The binder covered a patch of short helices and an adjoining loop on 2,5-diamino-6-(ribosylamino)-4(3H)-pyrimidinone 5'-phosphate reductase from Selenomonadaceae, a surface where small and nonpolar side chains lay beside arginines and glutamates. All structures and binding outcomes described here were computed, not measured.

Target sequence: ARRLNEVFLKWLPEKMPFVALKTAMTLDGKIATRTGESQWITNEASRRRVHEYRDRYDSILVGIGTVLHDDPSLTTRLPDGTGKNPVRIIVDSQARTPLTAKVVCDGQAKTIVAVTEQAPAERCEALEVAGVEVVRAGKGAHVDLRALMQMLGQREICSVFVEGGGSVNFSLLEAGLVDKVYAFIAPTLIGGCTALTPVEGAGFAALKDCVELSGIQVEEMAGDILLTAYTRH

Starting binder, a nanobody numbered sequentially along its chain: QVKLQESGGGLVQPGGSLRLSCASSVPLSNLSTMGWYRQAPGKQRELVAGILKSGSTLYADSVKGRFTISRDDAKNTVFLQMNSLTTEDTAVYYCNAETILRGELFLYWGQGTQVTVSS

Computed backbone of the complex, before any changes:
């Protein structure tokens, strides 16, 4: 597939993938109800667009929490049956990805599980027996996301489409690794002080530290809104 | 709490066969994956075979074609049929189960059963 100009402009000189972060939320910023119901926040037009992005990007990345809660396939489904499945990347510090996960056992695309050096070796081997590639990025309690992106870029994975969850989204933003944001916003209000949001983790303590967005474009998606923007300001 | 009890280990000559059993304290339908691991002296524990809730199986390359994992839901038991055994199959064999509960992965282990392949 032909690579996007902006992807190429980053990857060629830096050997780092272009990273896009996708969120799908209610107007009041919730990605699920307070009871955890999340299917479906956004409409079919929005979800179809996400599959077009999955087809376009070399890889898709989620955190282990998303795998454990949703068991997603992370595959491309387009109406004409065409499309390319991205490489599936799971950020999973302790190798907790289940052997029954669709991304492990469905045979639909290559899967990389990124772990730390602290991950149990027997878990890593079990995933490898199941056909998963396990990469080790970092010695601490959490995957070193910068090291992971460097490893991906060196393997000519030139773009990463991030589909959450909120903790990994924050970690990527905190590390300055996100280049572009695709924010899908449904015209709904759901509330809930405990309902999950698109960007979580420790959070930035001061407004001056927030990640500012620029180059904003807005597109209506059959009643949903797609806001696209860049982080490099 | 899931409890797993292995049986069927023992001494067998090279080329021989053994069948290991693992009884679960809960219905197998409550578990995502069951499997067998083994640990030889001085080596780390390794996956031998797994059987998923769907019925799909997976095997380490070293045992493909010689070992067969199966399940009997009525007896809450998973089996490992081990044929054409060699001395390299000598290890303690552990039954393992995975389940996912409220977005968390839980792993359960049996006590292990010794398999010794020797003349």
């Amino acid at each position: 597939a032909r690579r996007l100009n902006e992807v190429f402009l980053k990857w060629l000189p830096e050997k780092m993938p272009f990273v896009a972060l996708k969120t799908a939320m209610t107007l009041d910023g919730k990605i699920a109800t307070r009871t955890g119901e999340s299917q479906w926040i956004t409409n079919e037009a929005s979800r179809r667009r996400v599959h077009e992005y999955r087809d376009r990007y070399d890889s898709i990345l989620v955190g282990i929490g998303t795998v454990l809660h949703d068991d997603p396939s992370l595959t491309t489904r387009l109406p004409d049956g065409t499309g390319k499945n991205p490489v599936r990347i799971i950020v999973d510090s302790q190798a907790r990805t289940p052997l029954t996960a669709k991304v492990v056992c469905d045979g639909q695309a290559k899967t990389i599980v990124a772990v730390t050096e602290q991950a149990p070796a027997e878990r890593c081997e079990a995933l490898e027996v199941a056909g998963v590639e396990v990469v080790r990025a970092g010695k601490g309690a959490h995957v070193d996301l910068r090291a992971l992106m460097q490893m991906l870029g060196q393997r000519e994975i030139c773009s990463v489409f991030v589909e959450g969850g909120g903790s990994v989204n924050f970690s990527l933003l905190e590390a300055g690794l996100v280049d572009k944001v695709y924010a899908f916003i449904a015209p709904t209000l759901i509330g809930g002080c405990t309902a999950l949001t698109p960007v979580e983790g420790a959070g930035f303590a001061a407004l001056k530290d927030c990640v500012e967005l620029s180059g904003i474009q807005v597109e209506e998606m059959a009643g949903d809104i797609l806001l696209t923007a860049y982080t490099r300001h | 709490q899931v409890k797993l009890q292995e049986s069927g280990g023992g001494l067998v000559q090279p080329g021989g066969s053994l069948r290991l059993s693992c009884a679960s304290s809960v219905p197998l339908s409550n578990l995502s994956t069951m499997g067998w691991y083994r640990q030889a002296p001085g080596k780390q524990r390794e996956l031998v075979a797994g059987i998923l809730k769907s019925g799909s199986t997976l095997y380490a390359d070293s045992v493909k074609g010689r070992f067969t994992i199966s399940r009997d839901d009525a007896k809450n038991t998973v089996f490992l049929q081990m044929n054409s055994l060699t001395t390299e199959d000598t290890a303690v064999y552990y039954c393992n189960a995975e389940t996912i509960l409220r977005g968390e992965l839980f792993l359960y282990w049996g006590q292990g059963t010794q398999v010794t392949v020797s003349s």

At the start, the binder's CDR loops met the target loop carrying R96, P98, L99 and T100, while its framework lay against the target helix running through E122, A126 and V129. Each trial modified the current lead, initially this design.

Trial 1, L52I with I100L, was a large predicted regression from the current lead. In CDR2, I52 kept leucine's contact with target T100 but lost C105. In CDR3, residue 100 moved from target P98 to L68, and framework Y37 left target A126. Both swaps preserved size and hydrophobicity, so side-chain shape probably mattered.

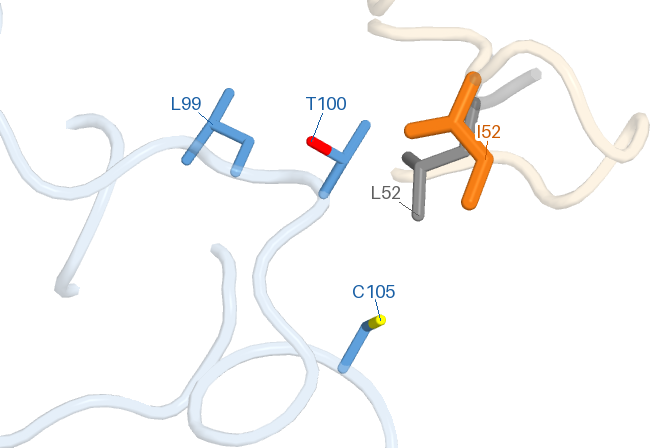
Binder L52I near target L99, T100 and C105, with the old side chain gray, the new one orange and target residues blue. In every panel, a dashed line is a polar contact in that particular model; the discussion ignores those that don't recur across predictions.

In trial 2, the S32Q and L105V form was predicted to grip the target far less tightly. S32 in CDR1 had rested on target T100, and L105 in CDR3 on target R96 and P98. The variant could not be placed reliably. Valine may have been too short, or glutamine too long.

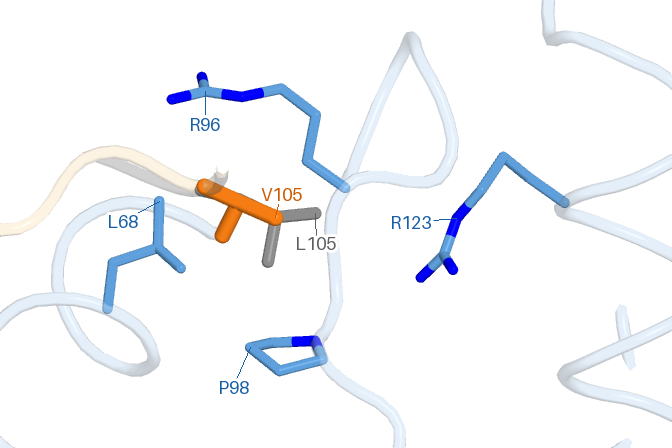
Binder L105V with target L68, R96, P98 and R123.

In trial 3, the binder bearing L52V and Y59F performed like the current lead in the predictions. CDR2 residue 59 grazed target V129 with or without its hydroxyl. Binder V52 kept target T100 but lost C105, and binder Y37 lost target A126. Those losses were tolerated here, casting suspicion on I100L in trial 1 without isolating it.

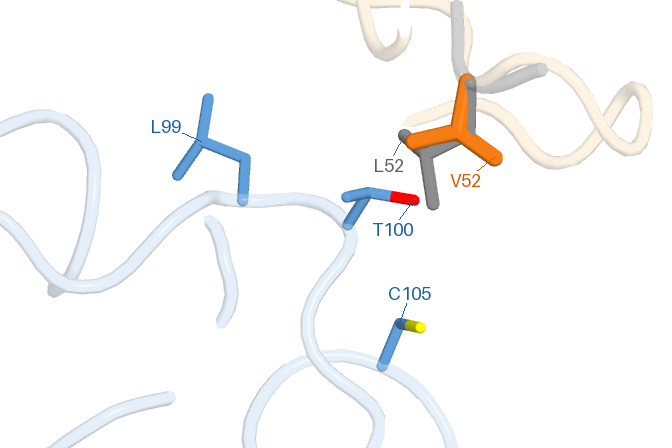
Binder L52V with target L99, T100 and C105.

In trial 4, calculations indicated that Y59V with L105I strongly disfavored complex formation. Binder Y59 had brushed target V129 and binder L105 had covered target R96 and P98, but no dependable arrangement now emerged. Both replacements branch close to the backbone, which may have suited one or both sites poorly.

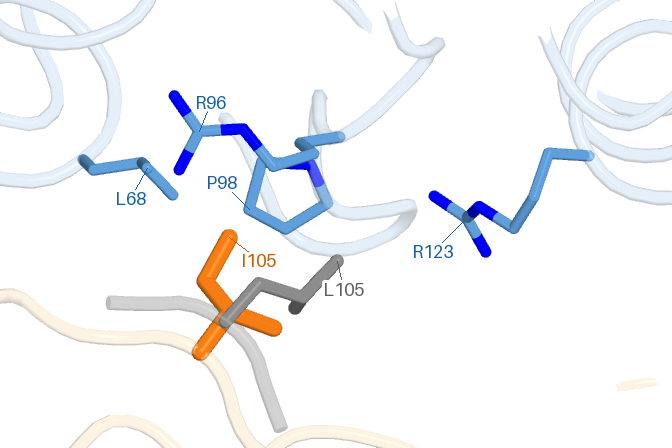
Binder L105I, laid onto the earlier design's pose, with target L68, R96, P98 and R123.

In trial 5, the model estimated that S32T left binding about unchanged. Threonine, also small and hydroxyl-bearing, still sat against target T100. Binder Y37 lost target A126, and E98 in CDR3 lost its packing and backbone hydrogen bond with target L99, apparently at little cost.

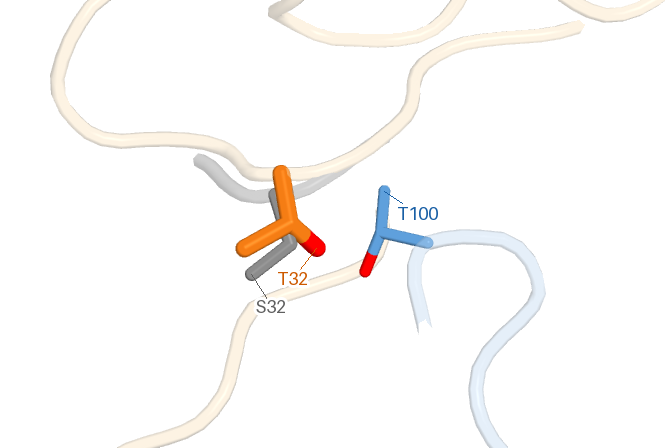
Binder S32T beside target T100.

In trial 6, with E104W and L105Y present, the binder's hold was expected to loosen greatly. E104 in CDR3 had formed a salt bridge with target R96, next to binder L105 on target R96 and P98. No trustworthy complex resulted. Adjacent bulky rings may have crowded the site, though neither was tested alone.

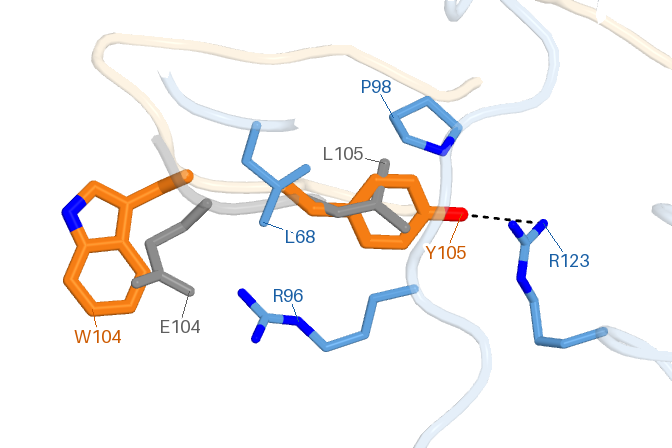
Binder L105Y and E104W with target L68, R96, P98 and R123.

Trial 7, T33H with E104Y, was a steep computed step down from the current lead. T33 in CDR1 had skimmed target L99 and T100, and the tyrosine removed the charge that paired with target R96. The binder's position became uncertain, so contacts could not show which larger side chain was responsible.

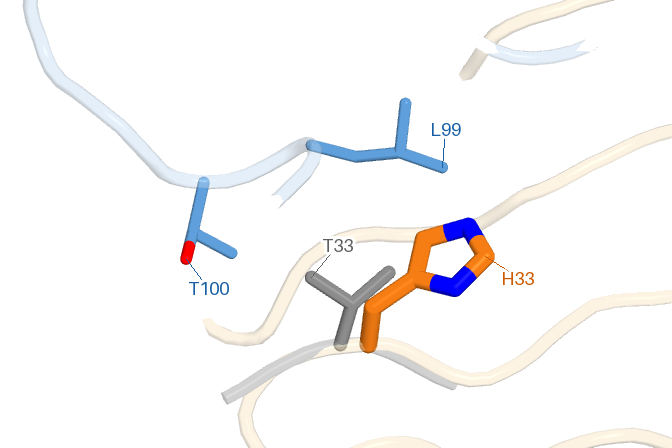
Binder T33H with target L99 and T100.

In trial 8, the E104N form was predicted to grip about as tightly as the current lead. The salt bridge to target R96 gave way to a glancing contact. Losing that charge pair was therefore unlikely, by itself, to explain trials 6 and 7.

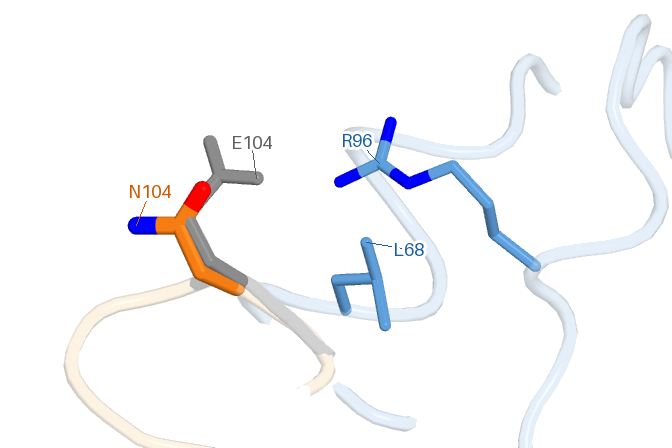
Binder E104N with target L68 and R96.

In trial 9, the binder bearing L52V and R102H roughly matched the current lead in the model. Binder V52 again kept target T100 without C105, and binder Y37 left target A126. In CDR3, R102 had only brushed target H69, and H102 found no lasting partner, suggesting a peripheral position.

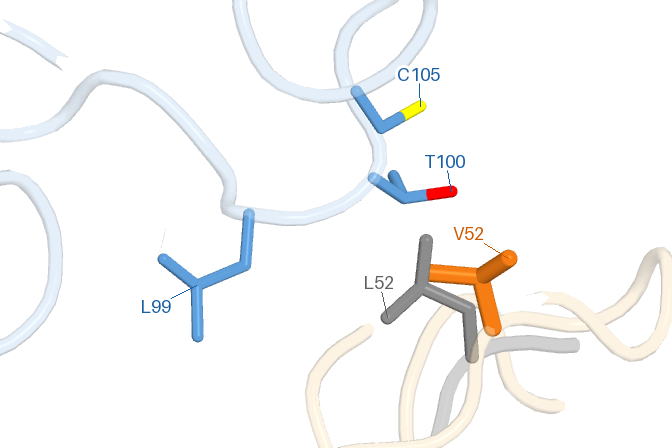
Binder L52V beside target L99, T100 and C105.

In trial 10, calculations indicated that E104Q was about neutral toward complex formation. Glutamine gave up the salt bridge to target R96 and made no consistent contact, while binder Y37 lost target A126. Exposed salt bridges often contribute little because water competes for both charges, which may have applied here. The starting design remained the current lead.

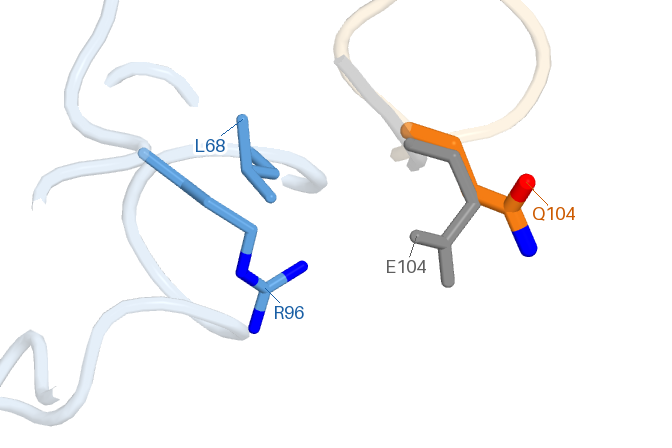
Binder E104Q with target L68 and R96.

In trial 11, the model estimated that S32N with L105F boosted binding. Binder N32 stayed against target T100 and added a hydrogen bond to it. Binder F105 retained target R96 and P98 and also reached L68 and R123. Elsewhere, binder Y37 shifted from target A126 to E122, framework R45 lost its salt bridge to target E122, and binder L52 lost target C105.

A flat, nonpolar ring plausibly suited the proline, leucine and arginine stems here. The similar tyrosine in trial 6 had brought an extra hydroxyl and a neighboring tryptophan, either of which might explain the difference. Credit could not be divided between S32N and L105F, and both were carried forward in the current lead.

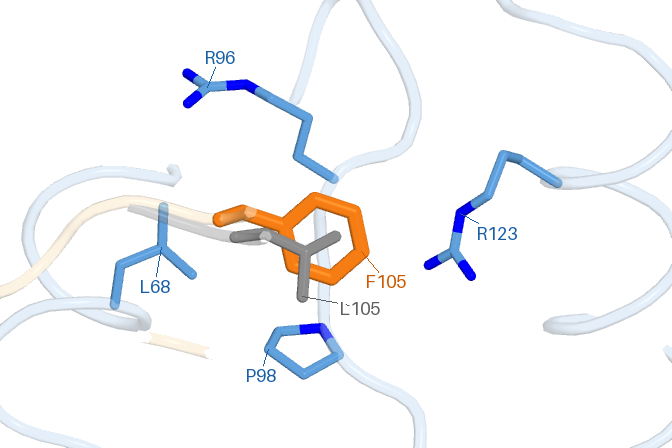
Binder L105F with target L68, R96, P98 and R123.

In trial 12, with L58K present, the binder's hold was expected to loosen sharply. L58 in CDR2 had nestled against target A130, whereas the lysine variant had no convincing placement. A charged side chain was probably a poor partner for alanine's methyl group.

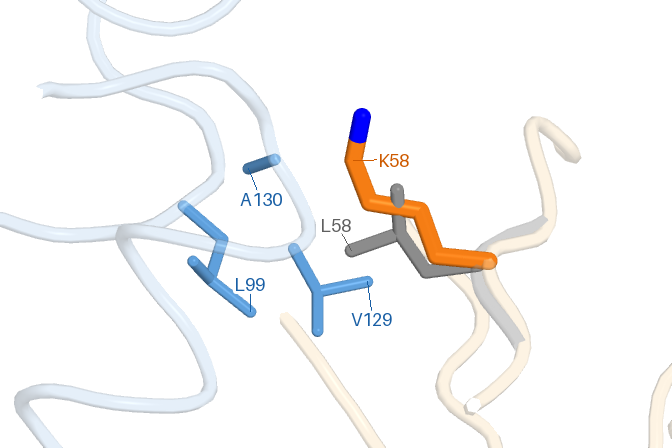
Binder L58K, laid onto the earlier design's pose, with target L99, V129 and A130.

Trial 13, L58V, was a major predicted regression from the current lead. The binding geometry was again unresolved, although valine is nonpolar. Together with the lysine result, this suggested that the contact with target A130 needed leucine's reach and shape as well as its hydrophobicity.

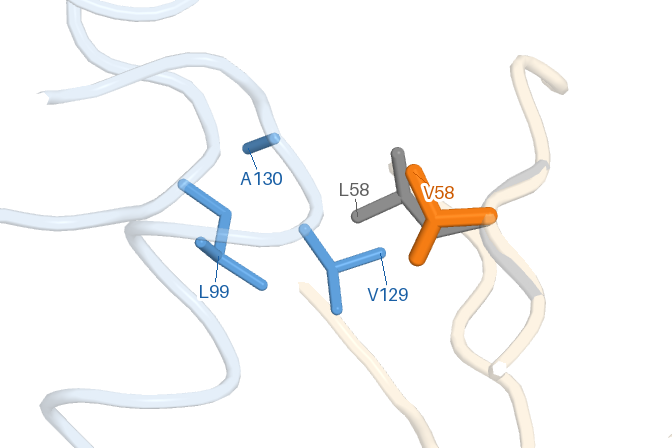
Binder L58V, laid onto the earlier design's pose, with target L99, V129 and A130.

In trial 14, the binder bearing Y59W and E98D fell far short of the current lead in the predictions. Binder Y59 had lightly touched target V129. Binder E98 had lain against target L99, hydrogen-bonded to its backbone and formed a salt bridge with target R123. No reliable complex emerged. Aspartate may have kept the charge without the reach, or tryptophan may have been too bulky.

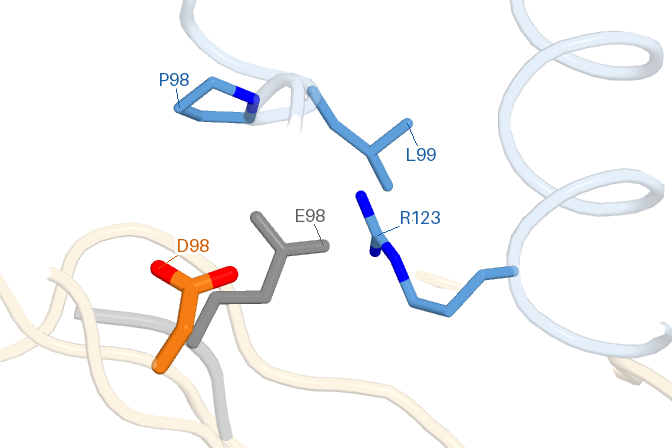
Binder E98D, laid onto the earlier design's pose, with target P98, L99 and R123.

In trial 15, calculations indicated that S56R favored complex formation. S56 in CDR2 had lacked a stable partner, whereas arginine hydrogen-bonded to the backbone of target A130, presumably because its length brought a donor within range. Binder R45 regained its salt bridge with target E122, and framework L47 added contact with target E125. The mutation was kept.

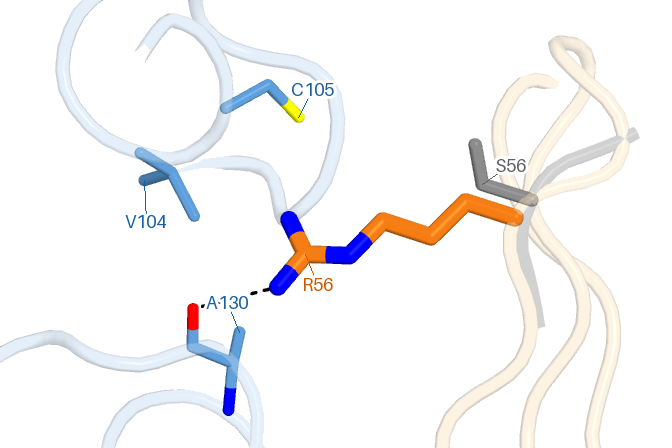
Binder S56R with target V104, C105 and A130.

The best design overall carried S32N, S56R and L105F. Its predicted binding was far better than that of the start, and its interface was modelled with confidence.

Final sequence: QVKLQESGGGLVQPGGSLRLSCASSVPLSNLNTMGWYRQAPGKQRELVAGILKSGRTLYADSVKGRFTISRDDAKNTVFLQMNSLTTEDTAVYYCNAETILRGEFFLYWGQGTQVTVSS

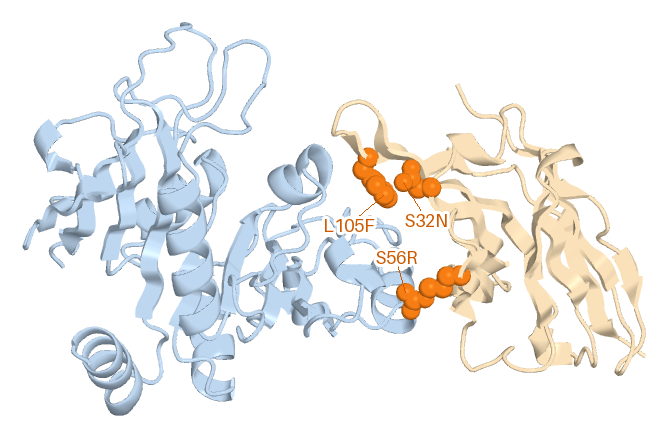
The whole final complex, with the target pale blue, the binder pale orange and the side chains that differ from the start as orange spheres.

Around the target loop, the predictions favored a binder with phenylalanine at 105, against target L68, R96, P98 and R123, together with asparagine at 32, hydrogen-bonded to target T100. Evidence from paired mutations also supported keeping binder I100 on target P98 and the long acidic E98 beside target R123. Along the helix, they favored leucine at binder position 58 and a long hydrogen-bond donor at 56, both meeting target A130, with framework Y37, R45 and L47 covering the stretch from target E122 to V129.

The binder tolerated valine at 52, phenylalanine at 59, histidine at 102 and a neutral amide at 104, without predicted gain. The clearest changes to avoid were lysine or valine at binder position 58. With less certainty, because they came in pairs, the predictions also disfavored valine or isoleucine at 105, large aromatics at 104, leucine at 100 and a shortened acid at 98.